Q: The target is NADH-quinone oxidoreductase from Mitsuokella: MKQRCLTEGELLRLKKKFPTISIEESTRPAIYASCEELVPLVAFLKTDADLSFTHLSCLTAVDLKDAIDVVYYLFSELLDACAVIKVRLDRDTPEVPSITGVFPGANFEEREVYDLMGVRFAGHPDLRRILMPENFEGHPLRKDFVYKKPVPPKAIRTGTRKEAEA

The starting minibinder is: GEPPPPGVELEGFSLVPNGTFKVMYEDEDGVSPLRIRLSRFKNPEVLAEFLVKLREIIEEAEENPEALEKIEEVAEELIANQ

A: All structures and binding changes here are computed predictions, not laboratory measurements.

Q: Binder Asn18 sits in a loop without steady target contact. Would Asn18 to Asp be expected to raise or lower binding?

A: Raise it, most likely, so this becomes the baseline. Asp18 makes no steady contact either, leaving the gain without a direct explanation. Elsewhere, binder Glu49 reaches target Tyr147, and binder Glu59 switches its salt bridge from target Lys65 to Lys143.

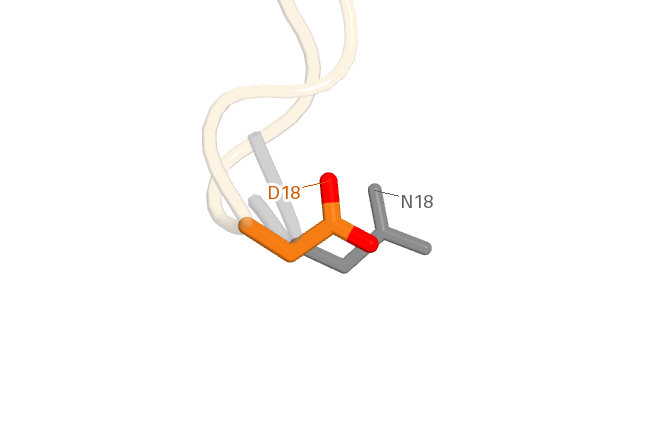
Asn18 to Asp, with the old side chain gray and the new orange; target residues, blue when shown, are too distant to appear. Each close-up shows one of several predicted models, with close polar atoms joined by dashes; the discussion ignores those that don't recur across predictions.

Q: Binder Leu15, on the first strand, touches target Glu112 and Leu131 and makes a backbone hydrogen bond to Glu112. Ala48, on the binder's first helix, meets target Phe136 and Tyr147. How does Leu15 to Pro with Ala48 to Glu fare?

A: Far worse in the prediction, which yields no reliable binding position. Proline may disrupt the strand, and glutamate may suit its aromatic neighbours poorly; either could be responsible.

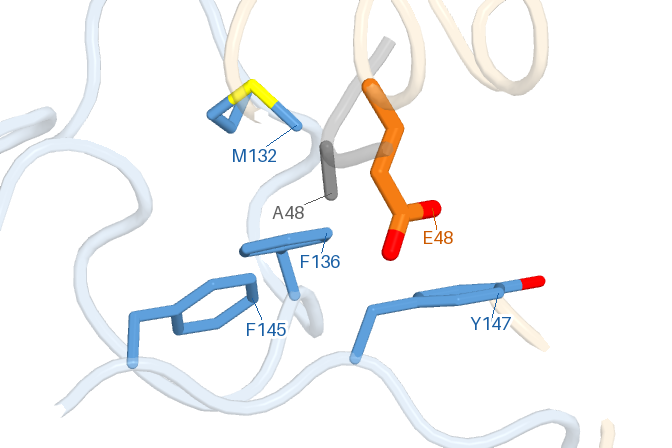
Ala48 to Glu, with target Met132, Phe136, Phe145 and Tyr147.

Q: Glu59 on the binder's helix forms a salt bridge with target Lys143. What would you anticipate from Glu59 to Gly?

A: A predicted decline. Glycine holds no contact, so losing the charge pair is a likely cause, perhaps along with a less stable helix.

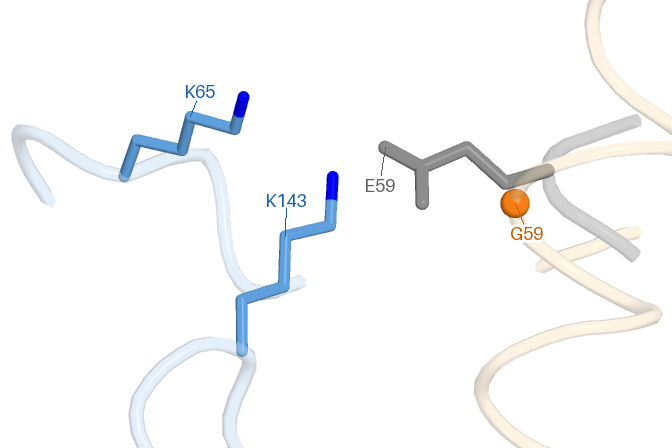
Glu59 to Gly, with target Lys65 and Lys143.

Q: Binder Leu15 lies against target Glu112 and Leu131, and binder Glu49 against target Tyr147. What does Leu15 to Val with Glu49 to Asp do to affinity?

A: It lowers predicted affinity. Asp49 keeps its contact, but Val15 disengages, the binder shifts, and its Glu11 loses a hydrogen bond to target Tyr73. That suggests position 15 is the trouble, though neither substitution is isolated.

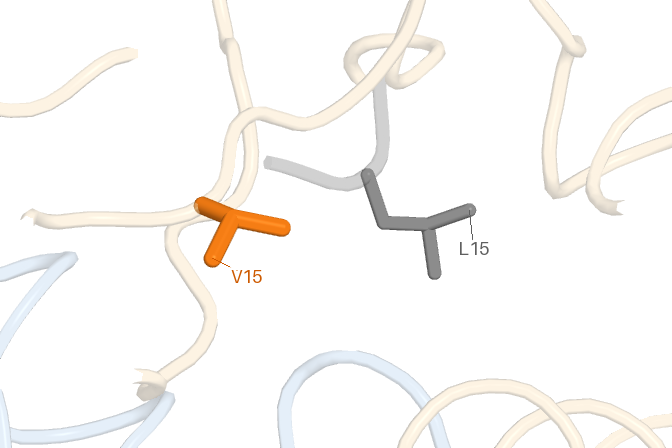
Leu15 to Val, with the old binder overlaid on the new pose and no target residue near enough to draw.

Q: On the binder's first strand, Glu11 hydrogen-bonds to target Tyr73, while Ser14 grazes target Cys58, Glu109 and Glu112. Is Glu11 to Leu with Ser14 to Lys an upgrade?

A: Yes, a predicted upgrade, and both enter the baseline. Leu11 only brushes the target, but Lys14 forms a salt bridge with target Glu109, rests on Cys58 and hydrogen-bonds to the Ser57 backbone. A long, positive side chain plausibly suits this acidic spot, although the credit cannot be separated.

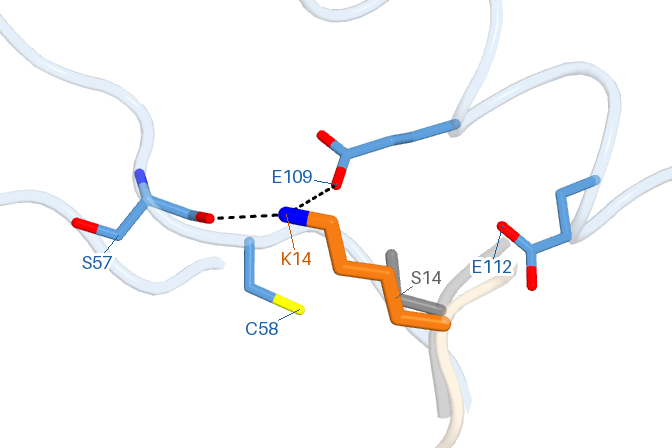
Ser14 to Lys, with target Ser57, Cys58, Glu109 and Glu112.

Q: On the binder's helix, Glu45 touches target Tyr147 and makes a backbone hydrogen bond to it, while Leu51 meets target Pro140 and Leu141. Should Glu45 to Asp with Leu51 to Tyr raise or lower binding?

A: Lower it sharply, according to the prediction. Asp45 keeps its contacts and adds target Pro150. Tyr51 trades target Leu141 for Leu116 and Met132, while binder Phe13, Phe21 and Leu38 lose hydrophobic contacts. The larger ring may be crowding its neighbours.

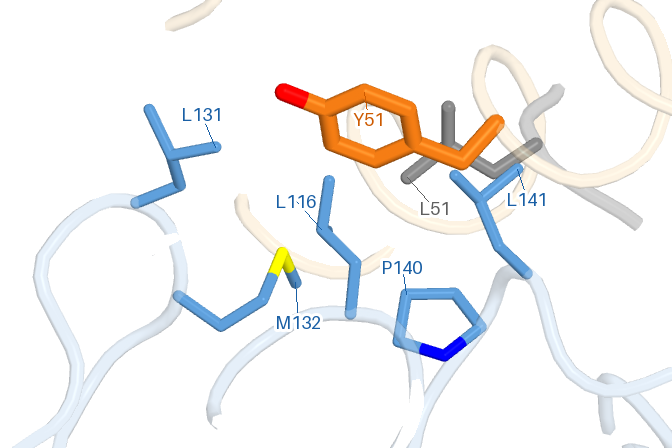
Leu51 to Tyr, with target Leu116, Leu131, Met132, Pro140 and Leu141.

Q: Binder Val31, on the third strand, skims target Arg28. Arg55, on the binder's helix, lies along target Leu141, Arg142 and Lys143, hydrogen-bonding to the backbones of Arg142 and Phe145. How does Val31 to Gln with Arg55 to Glu fare?

A: It is predicted to fare worse. Gln31 remains peripheral. Glu55 gains a salt bridge with target Lys143 but cannot donate the hydrogen bonds, which probably matter more.

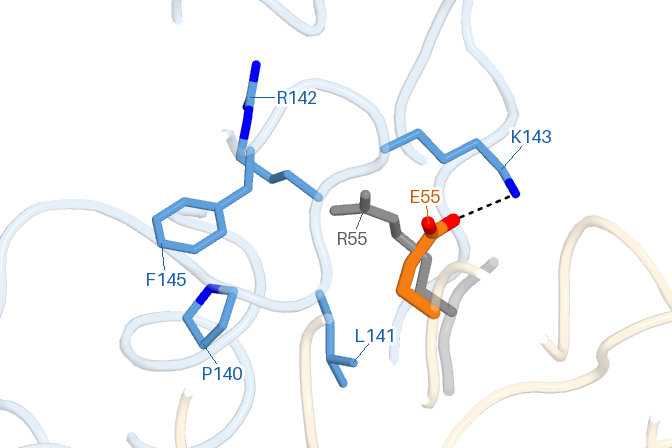
Arg55 to Glu, with target Leu141, Arg142, Lys143 and Phe145.

Q: With binder Arg55 holding that same target loop, what would you anticipate from Arg55 to Trp alone?

A: A decline in modelled binding. Trp55 keeps only target Leu141, and the hydrogen bonds to the loop vanish again. Bulk apparently cannot replace arginine's reach and donor groups.

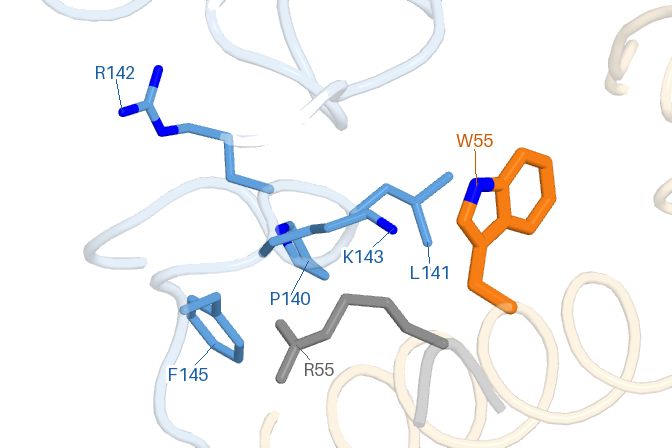
Arg55 to Trp, with target Leu141, Arg142, Lys143 and Phe145.

Q: In the binder's helix, Leu47 contacts target Leu131 and Met132, and Glu59 now pairs with target Lys65. What does Leu47 to Trp with Glu59 to Gln do to affinity?

A: Predicted affinity falls steeply. Trp47 keeps only target Leu131, Gln59 loses the salt bridge, and binder Leu51 parts from target Leu141. Excess bulk and lost charge could both contribute.

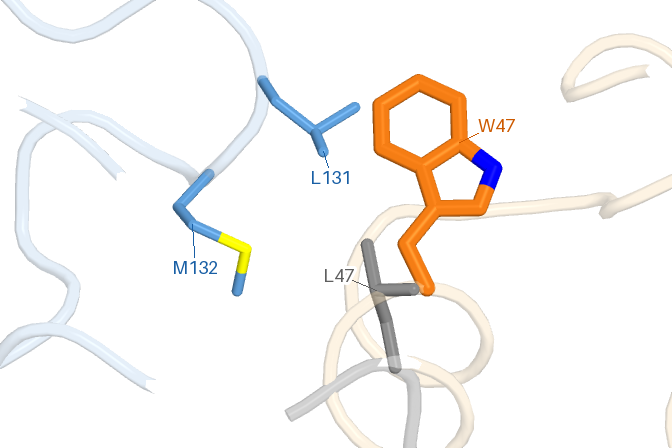
Leu47 to Trp, with target Leu131 and Met132.

Q: Binder Glu9 and Pro33, on the first and third strands, have no lasting target contacts. Is Glu9 to Lys with Pro33 to Val an upgrade?

A: Yes, a computed upgrade, and both join the baseline. Val33 makes no steady contact, and Lys9 approaches target Lys86, a like charge, so their contacts do not explain it. Binder Glu62 does gain a salt bridge with target Lys143, which may help.

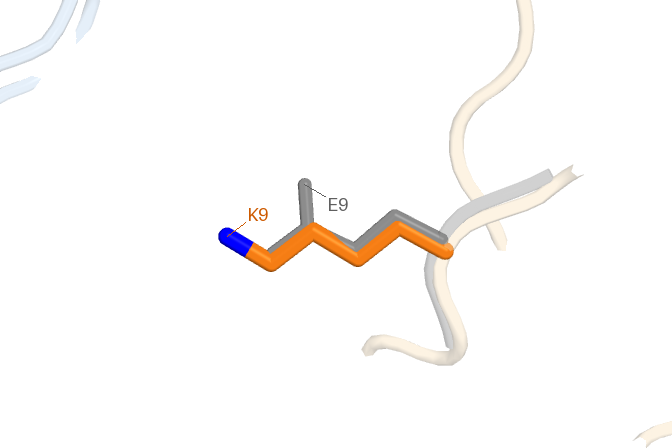
Glu9 to Lys, with no target residue near enough to draw.

Q: Val16, on the binder's first strand, has no consistent target contact. Would Val16 to Leu be expected to raise or lower binding?

A: Neither; binding likely stays about the same, and the baseline keeps valine. Leu16 does not engage the target either, which may explain the tolerance.

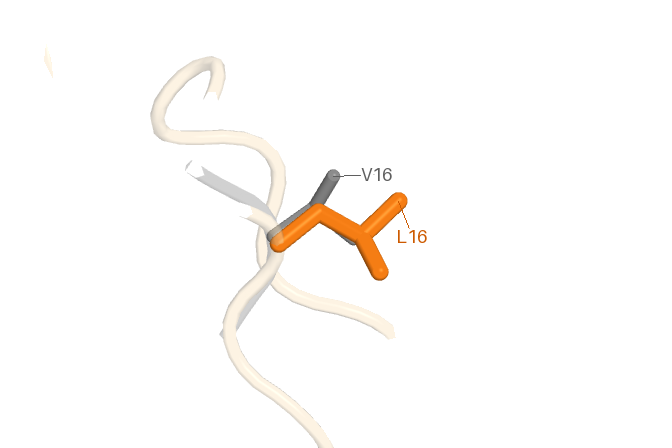
Val16 to Leu, with no target residue within drawing range.

Q: Binder Phe13, on the first strand, nestles among target Glu112, Val113, Leu116, Met117 and Leu141, with a backbone hydrogen bond to Thr60. Binder Ala48 touches target Phe136 and Tyr147. How does Phe13 to Ile with Ala48 to Thr fare?

A: Much worse, as modelled. Thr48 retains alanine's partners, but Ile13 reaches only target Leu141. The shorter, branched side chain probably underfills the pocket.

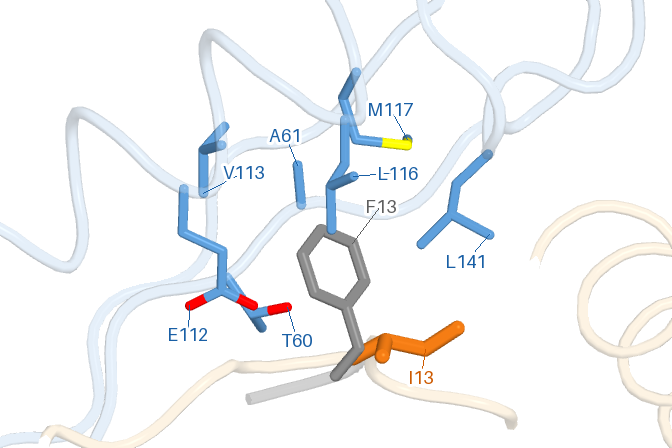
Phe13 to Ile, with target Thr60, Glu112, Val113, Leu116, Met117 and Leu141.

Q: Binder Phe13 fills that pocket, and neighbouring Lys14 contacts target Cys58 and Glu109. What would you anticipate from Phe13 to Asp with Lys14 to Asp?

A: A large predicted decline. Neither aspartate holds a contact, the binder moves, and its Leu15 lets go of target Glu112. Negative charges seem ill suited to a greasy pocket bordered by glutamates.

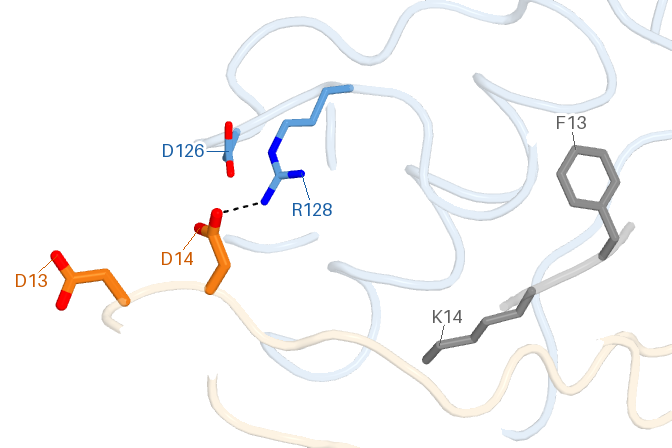
Phe13 to Asp and Lys14 to Asp, with the old binder overlaid on the new pose and target Asp126 and Arg128 drawn.

Q: Binder Leu10, on the first strand, grazes target Val62, and binder Glu49 leans on target Tyr147. What does Leu10 to Tyr with Glu49 to Ala do to affinity?

A: Nothing meaningful; predicted affinity holds steady, and the baseline stays. Tyr10 settles against target Val62 while Ala49 loses contact. The effects may cancel, or both may be small.

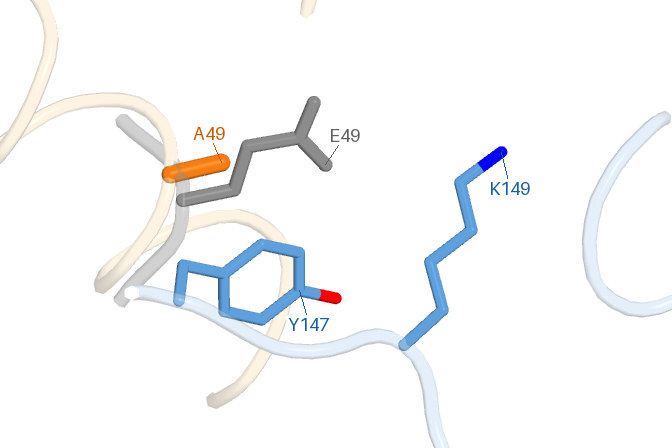
Glu49 to Ala, with target Tyr147 and Lys149.

Q: Binder Phe13 occupies its pocket, and binder Glu45 now touches target Pro150. Is Phe13 to Asp with Glu45 to Trp an upgrade?

A: No, a severe predicted downgrade. Trp45 adds contacts with target Phe136 and Tyr147, but Asp13 again holds nothing. The emptied pocket probably outweighs any added packing.

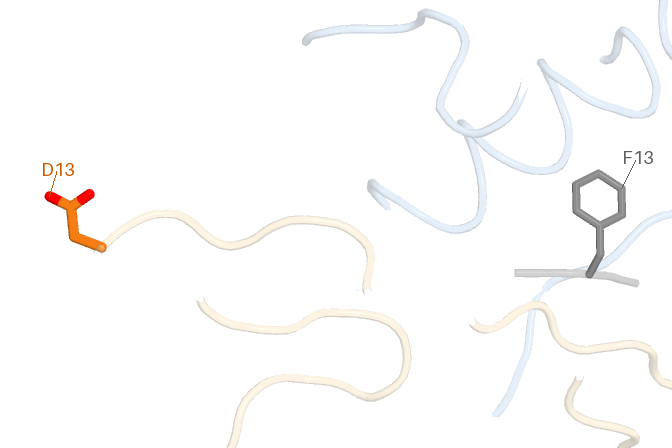
Phe13 to Asp, with the old binder overlaid on the new pose and no target residue close enough to show.

Q: Binder Leu10 brushes target Val62, and Phe21, on the binder's second strand, rests on target Leu116. Should Leu10 to Glu with Phe21 to Tyr raise or lower binding?

A: It is expected to lower it. Glu10 stays marginal, while Tyr21 only skims target Glu112, Leu116 and Leu141. The added hydroxyl may disturb hydrophobic packing, though the new charge could also contribute.

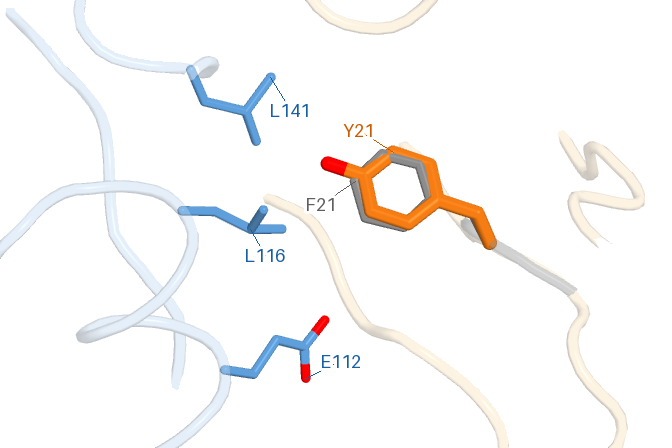
Phe21 to Tyr, with target Glu112, Leu116 and Leu141.

Q: Which design comes out best overall?

A: The one carrying Glu9 to Lys, Glu11 to Leu, Ser14 to Lys, Asn18 to Asp and Pro33 to Val. It is predicted to bind far better than the start, with a confidently modelled interface.

Its sequence is: GEPPPPGVKLLGFKLVPDGTFKVMYEDEDGVSVLRIRLSRFKNPEVLAEFLVKLREIIEEAEENPEALEKIEEVAEELIANQ

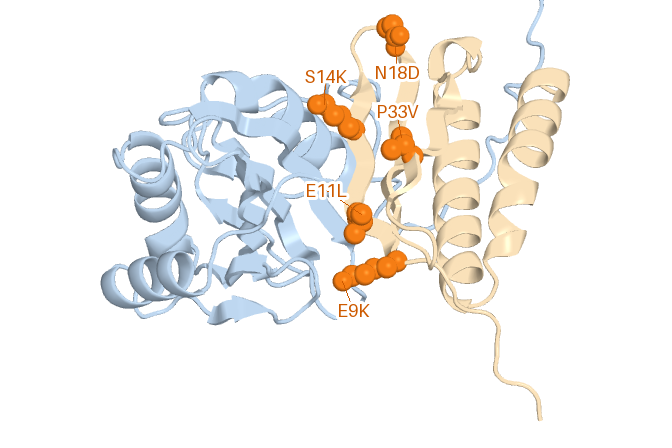
The final complex, with the target pale blue, the binder pale orange and the substituted side chains as orange spheres.

Q: What does this target want from a binder?

A: The predictions favor a strand held by backbone hydrogen bonds to target Thr60 and Glu112. On it, aromatic Phe13 fills the hydrophobic pocket, positive Lys14 pairs with target Glu109, and Leu15 covers target Leu131. Nearby, binder Phe21 offers a nonpolar ring to target Leu116.

On the binder's helix, they favor leucines at 47 and 51, a small Ala48 against the target's aromatic rings, Arg55 donating hydrogen bonds to the target's backbone, and Glu59 and Glu62 facing target Lys65 and Lys143. Binder positions 16 and 49 appear more tolerant.

The predictions argue against aspartate or isoleucine at 13, proline or valine at 15, large rings at 47 or 51, replacing Arg55, and removing the charge at 59, though most of those lessons come from paired substitutions. Every predicted gain leaves the central hydrophobic residues and Arg55 in place.